Client: This site on an immunity 52 family protein, from Gammaproteobacteria, mixes greasy side chains with charged ones across helices and loops. How does a nanobody cover the former without stranding the latter away from water?

The target sequence is: MRFEDGGALVAAIPDVKPIVIRVIQLAVELWPELDWCVLAPKDHYLRTKVFKDRQTVGWVGFCPHVLRAGDFPSADQLIDIPKRGTLIVSCPQVMDEGKRADVQRVAEIDIKLAELGYLPLFMN

The starting nanobody is: DVQLQESGGGLVQAGGSLRLSCAASGSTYEINYGGWWRQAPGKEREFVARIVPGLTPRLADSVKGRFTISIDSAENTLALQMNRLKPEDTAVYYCFAFLGNKYWGQGTQVTVSS

Predicted starting complex, target first:
Amino acid sequence: MRFEDGGALVAAIPDVKPIVIRVIQLAVELWPELDWCVLAPKDHYLRTKVFKDRQTVGWVGFCPHVLRAGDFPSADQLIDIPKRGTLIVSCPQVMDEGKRADVQRVAEIDIKLAELGYLPLFMN
Amino acid sequence: DVQLQESGGGLVQAGGSLRLSCAASGSTYEINYGGWWRQAPGKEREFVARIVPGLTPRLADSVKGRFTISIDSAENTLALQMNRLKPEDTAVYYCFAFLGNKYWGQGTQVTVSS
């Protein structure tokens, strides 16, 4: 799941973060087979990913593992989804791939996930 | 097997410069990220710098403005340019890189004399 150059429009919607979190939570709950789900700017996939052949946490991402908050100091929020994994909110506002701070937060999280063995390769 | 080979260390007077290099061999992967940590005698290992190709490097506050990190993805090499060296920079410098897994170099001694 990704969004294109409409990120500025999404950022203008009040309280968009709780809505995005709820939507991804529901997707994870409704599809037991879902093993990775992420919302990120399109240009992040093209220009700012650490691992071109792996997934990314993006702005809001689902990871099918239990995570320790101490391992992810740059994340805005970790939300436990019982028996499924963890929802990761990387940035307190909508991720802007043009902002150094946002890109660095996502990079730190992706790096740590890869080091734990939790950041999957793209399939097919 | 993957190996990280470090070079460029040595003895230098305070105010001088050194360039460390770290070359990856034995992998089909390009370096996804890499950098340096250092360890002075009797001290814990400390972070120096990290780079992700295409992104702004991250440096420790103690070396910002003096050290520059770069990566050559085609040559699978990392470089650390160290300028205005101080005696406090004396340490063994260990490169690290992620190429399918995380690897460490053997360490290279940097000694800065007064």

Consultant: Nothing here has been assayed; all structures and effects on binding are model predictions. Numbering is sequential along each chain, with no antibody scheme. Each mutant is built on and compared with the reference, the best design so far.

Client: What's the verdict on Y33T+V52K+T56P?

Consultant: Unfavourable, with far weaker predicted binding. In the reference, Y33 of CDR1 rests against target F51 and I111 and hydrogen-bonds to E115. In CDR2, V52 meets target V50, and T56 meets target R100 and Q104. The mutant has no reliable placement, but shortening the tyrosine and putting charge beside a valine could both hurt.

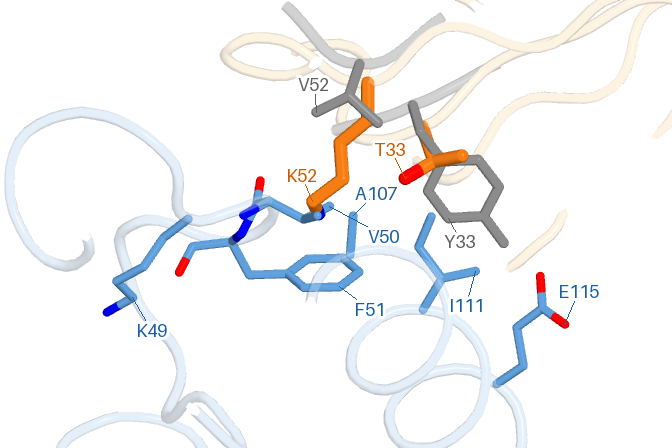
Y33T and V52K overlaid on the reference pose near target V50, F51, I111 and E115, with old side chains gray, new ones orange and target residues blue. The close-ups each come from a single predicted structure, whose polar contacts are dashed; only those that persist from model to model count as bonds in the text.

Client: Tell me if P53H+G54L compromises binding.

Consultant: Yes, predicted binding is compromised. Neither CDR2 residue holds a steady target contact beforehand, and the mutant's position is uncertain, so contacts don't explain it. Replacing proline and glycine together may alter the loop's shape.

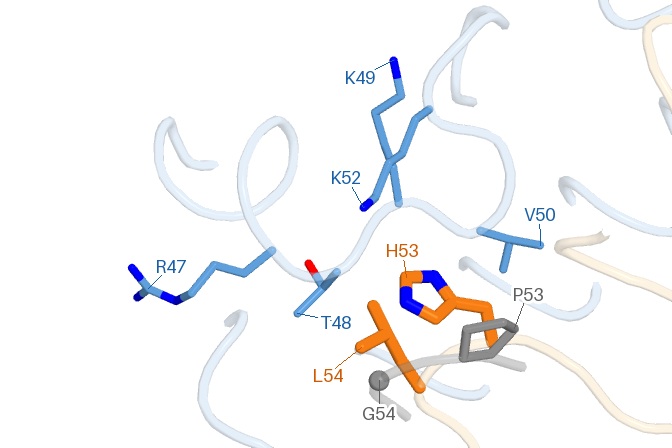
P53H and G54L near target T48, K49, V50 and K52.

Client: What consequence does R50F+L55F+T56S have?

Consultant: Predicted binding becomes much weaker. Binder R50, in CDR2, normally forms a salt bridge with target E108, while binder L55 nestles against target T48 and V103. Phenylalanine cannot keep that bridge, a plausible cost, though no dependable complex emerges.

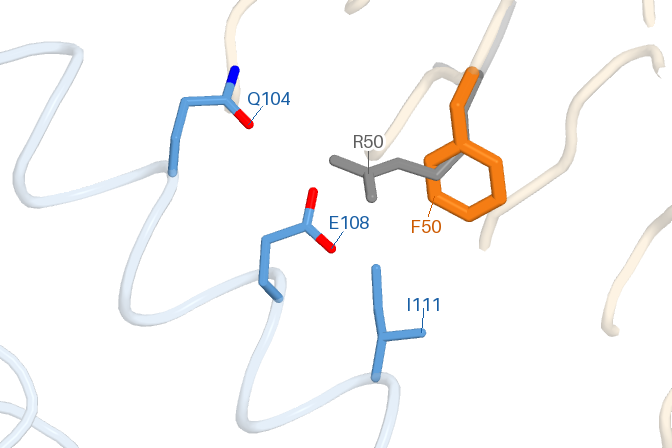
R50F overlaid on the reference pose near target Q104, E108 and I111.

Client: And the verdict on R50H+L55F+F98L?

Consultant: Strongly unfavourable in the model, with no settled pose. Histidine is shorter than binder R50 and mostly neutral, so probably a poor partner for target E108. Leucine also removes the CDR3 ring, F98, that lies against target F51 and A114.

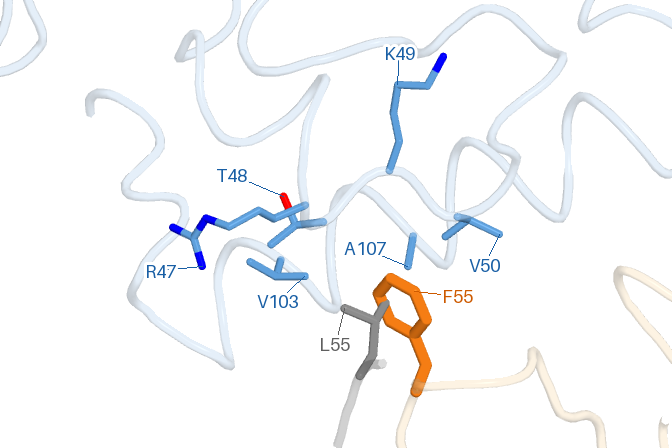
L55F near target T48, V50 and V103.

Client: Does Y33I+V52L+P53E compromise binding?

Consultant: Yes, severely, by prediction. Isoleucine keeps binder position 33 greasy but branches near the backbone, and leucine adds bulk where binder V52 meets target V50. Shape may be the trouble, or the new acid; the placement is too uncertain to tell.

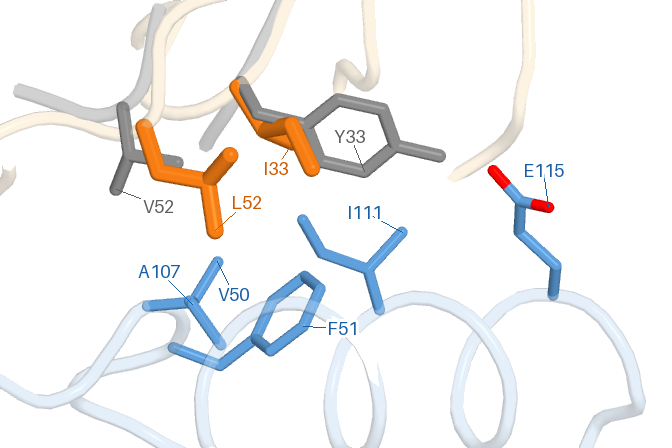
Y33I and V52L overlaid on the reference pose near target V50, F51 and I111.

Client: What does N32F+V52D+F98Y do to binding?

Consultant: It is expected to become far weaker. Binder N32, in CDR1, and F98 both flank target F51, and both grow. Aspartate meanwhile brings charge to the nonpolar contact with target V50. Either could interfere, but there is no trustworthy pose to inspect.

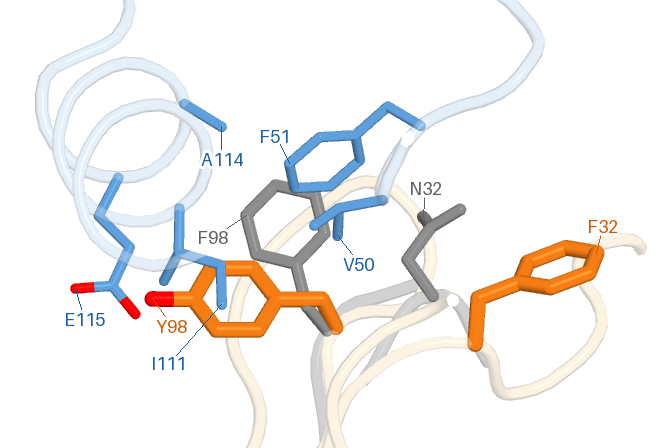
N32F and F98Y overlaid on the reference pose near target V50, F51 and A114.

Client: What's the verdict on L55Y+F98Q?

Consultant: Unfavourable, with a large predicted loss. Tyrosine is bulkier than the leucine beside target T48 and V103, and glutamine offers target F51 a polar amide in place of a ring. Both nonpolar contacts may suffer, though the new arrangement is unresolved.

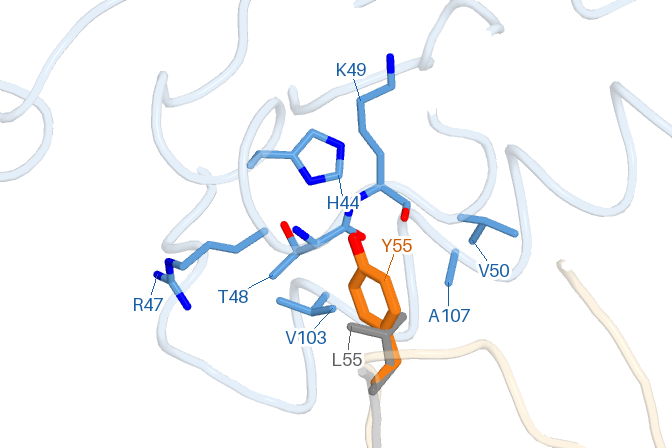
L55Y overlaid on the reference pose near target R47, T48 and V103.

Client: Tell me if R50L+L55Y+F98L compromises binding.

Consultant: Yes, heavily, and the model cannot seat it reliably. Leucine at binder position 50 might suit target I111, which the arginine also touches, but offers E108 no charge. Every mutant with a ring at binder position 55 has fared badly, always alongside other substitutions.

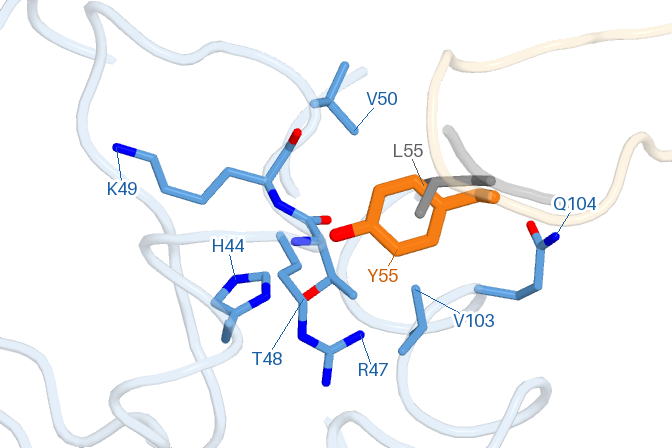
L55Y overlaid on the reference pose near target T48, V103 and Q104.

Client: What consequence does G54L+F98W have?

Consultant: Predicted binding becomes stronger, and this becomes the reference. Binder W98 keeps target F51 and A114, and its broader ring also reaches target R54. Binder L55 picks up target Q104, while binder L54 has no steady contact. Tryptophan is the likelier contributor, but it isn't tested alone.

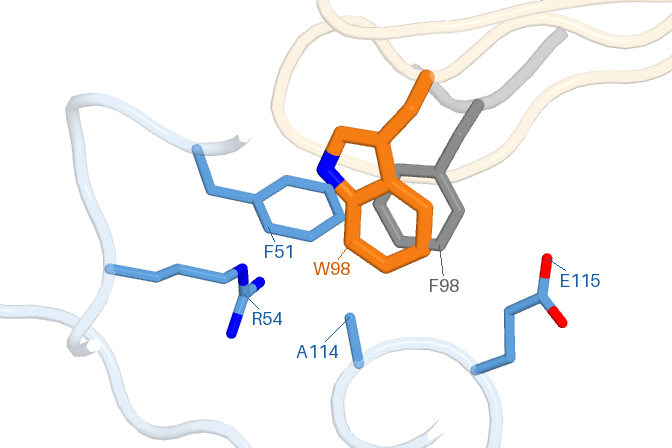
F98W near target F51, R54 and A114.

Client: What's the verdict on R50I+G100N?

Consultant: Unfavourable: computed binding drops sharply, leaving no credible pose. Binder G100, in CDR3, only grazes target D53 and R54, so has little contact to lose. I suspect isoleucine's inability to pair with target E108, though losing glycine's flexibility could matter.

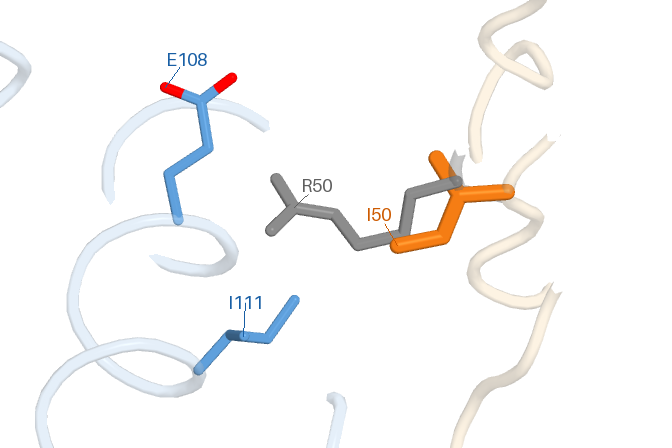
R50I near target E108 and I111.

Client: Does Y29M+V52F compromise binding?

Consultant: Yes, greatly, in the prediction. Binder Y29, in CDR1, brushes target D53, and binder V52 now sits lightly against target V50 and I111. The mutant's pose is unclear, but light contact need not mean room for a phenyl ring.

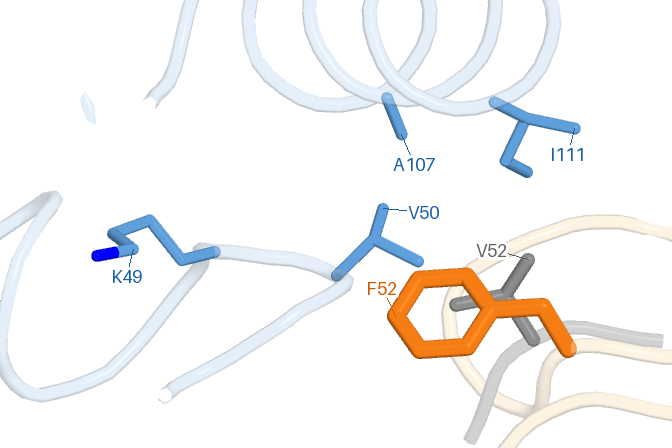
V52F near target V50, A107 and I111.

Client: How does V52K+T56P+W98F affect binding?

Consultant: Predicted binding becomes far weaker, with no firm placement. The binder gives up the ring that reaches target R54, puts lysine beside nonpolar target V50 and I111, and constrains CDR2 with proline. The starting design docks with F98, so the recurring V52K+T56P pair looks more suspect.

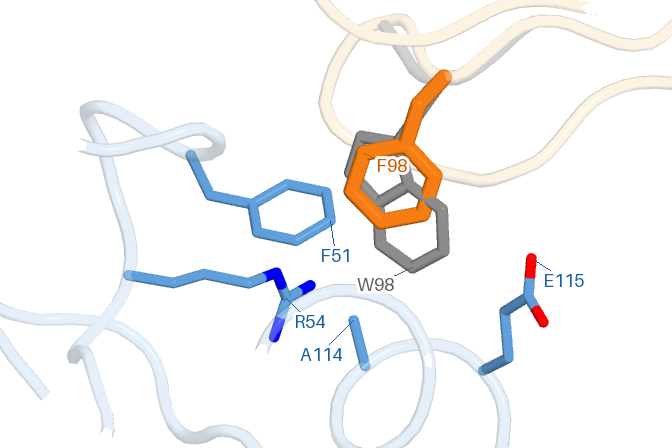
W98F overlaid on the reference pose near target F51, R54 and A114.

Client: And the verdict on N32R+R50K+K102F?

Consultant: Unfavourable, with weaker predicted binding. Binder N32 hydrogen-bonds to the backbone of target V50 and touches F51; arginine only skims target V50 and K52. Binder K50 loses the E108 salt bridge despite keeping the charge. In CDR3, F102 trades lysine's salt bridge with target E115 for packing against A114 and E115. New contacts, including binder Y29's hydrogen bond to target D53, apparently don't compensate.

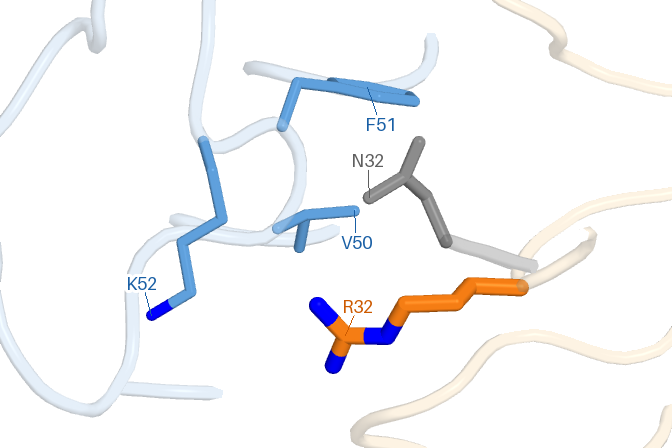
N32R near target V50, F51 and K52.

Client: Tell me if Y33D+T56V+R58N compromises binding.

Consultant: Yes, the predicted loss is large. Binder T56 and R58, both in CDR2, touch the target only faintly in this reference. Aspartate at 33 would put charge beside target F51 and I111 and could repel E115, my best guess without a convincing pose.

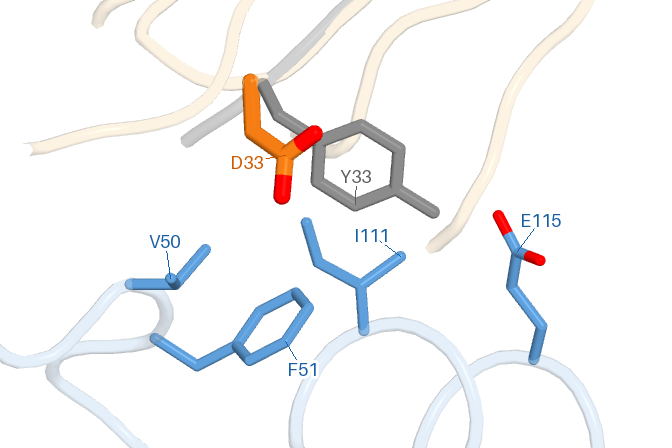
Y33D overlaid on the reference pose near target F51, I111 and E115.

Client: What consequence does T28S+Y33M+G100R have?

Consultant: Predicted binding becomes much stronger, so this is the new reference. Flexible, nonpolar M33 keeps target F51 and I111. Binder R100 lies against target D53 and makes a backbone hydrogen bond with target R54. Binder Y29 settles against target D53, and N32 switches its hydrogen bond to target K52's backbone. S28, in CDR1, has no steady contact.

The hydrogen bond and salt bridge to target E115 both vanish, so they seem dispensable. Better engagement of the target's loop may explain the gain, though no substitution is isolated.

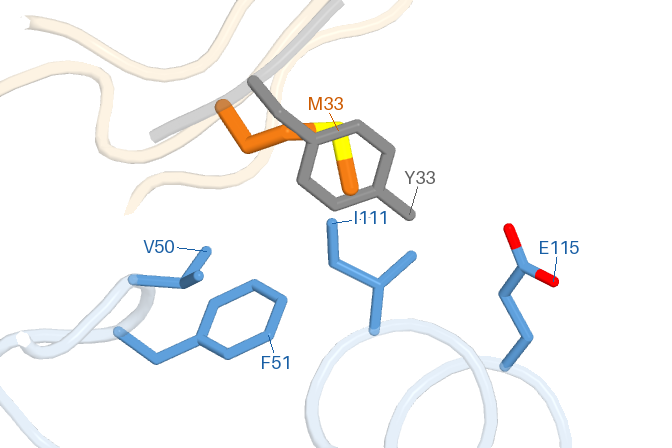
Y33M near target V50, F51, I111 and E115.

Client: What's the verdict on P53H+L55G+T56F?

Consultant: Favourable: predicted binding improves, and this becomes the reference. Where proline had no steady contact, binder H53 hydrogen-bonds to the backbone of target K49 and V50. Binder F56 trades threonine's hydrogen bond to target R100 for broad packing across target R100, V103, Q104 and A107. G55 gives up target V103, while binder L54 now meets target T48 and V50.

P53H+G54L scores worse earlier, yet both are present here, so context seems to matter. Perhaps the new glycine lets CDR2 rearrange.

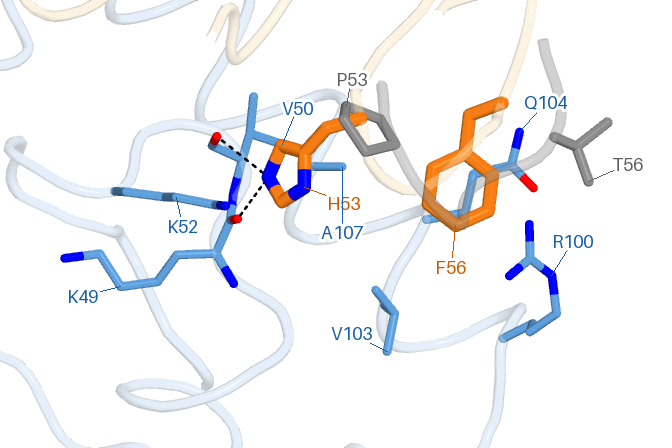
T56F and P53H near target K49, V50, R100, V103, Q104 and A107.

Client: Does L54D+N101Y compromise binding?

Consultant: Yes, predicted binding is weaker. Binder D54 loses leucine's packing with target T48 and V50 and its backbone hydrogen bond with target R100. In CDR3, Y101 reaches target L121 but forfeits asparagine's hydrogen bond to target R54. Binder M33 also slips from target F51 toward V50, and F56 loses target A107. Charge probably suits the leucine's spot poorly, though either substitution could contribute.

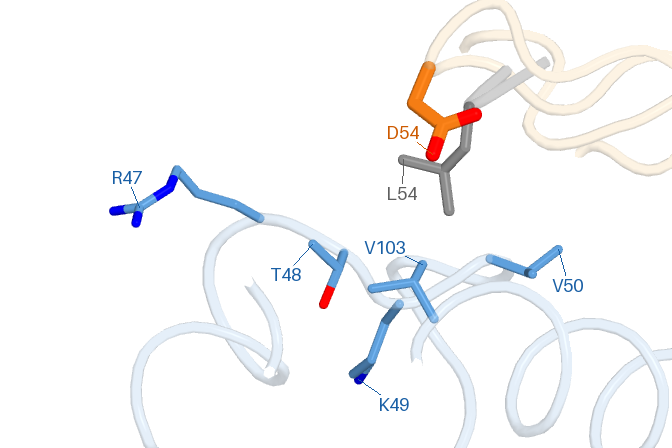
L54D near target T48, V50 and V103.

Client: Which design comes out best overall?

Consultant: The one carrying T28S+Y33M+P53H+G54L+L55G+T56F+F98W+G100R, with a confidently modelled interface and far better predicted binding than the start.

Its sequence is: DVQLQESGGGLVQAGGSLRLSCAASGSSYEINMGGWWRQAPGKEREFVARIVHLGFPRLADSVKGRFTISIDSAENTLALQMNRLKPEDTAVYYCFAWLRNKYWGQGTQVTVSS

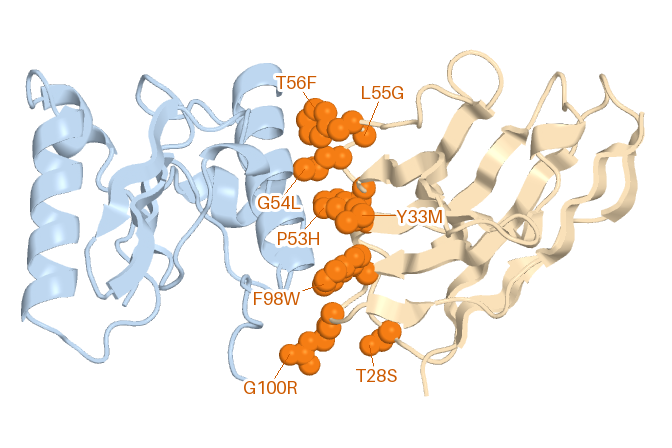
The whole final complex, with the target pale blue, the binder pale orange and side chains that differ from the start as orange spheres.

Client: So what does this target want from a binder?

Consultant: The predictions favour nonpolar cover over target F51, I111 and V50, supplied by binder M33, a broad ring at 98, a small V52 and L54. An aromatic at binder 56 covers the helix around target V103 and A107, with glycine beside it at 55.

Around that, they favour polar partners for the target's loop: binder N32 and H53 bonding to its backbone, binder R100 and N101 engaging target R54, and binder E30 pairing with target K52. Arginines at binder 50 and 58 answer target E108, whereas E115 seems to need no partner.

They argue against replacing binder R50, even with lysine, enlarging V52, shrinking the ring at 98, putting a ring at 55, or bringing charge to 33, 52 or 54. Every mutant combines substitutions, so these preferences remain inferences.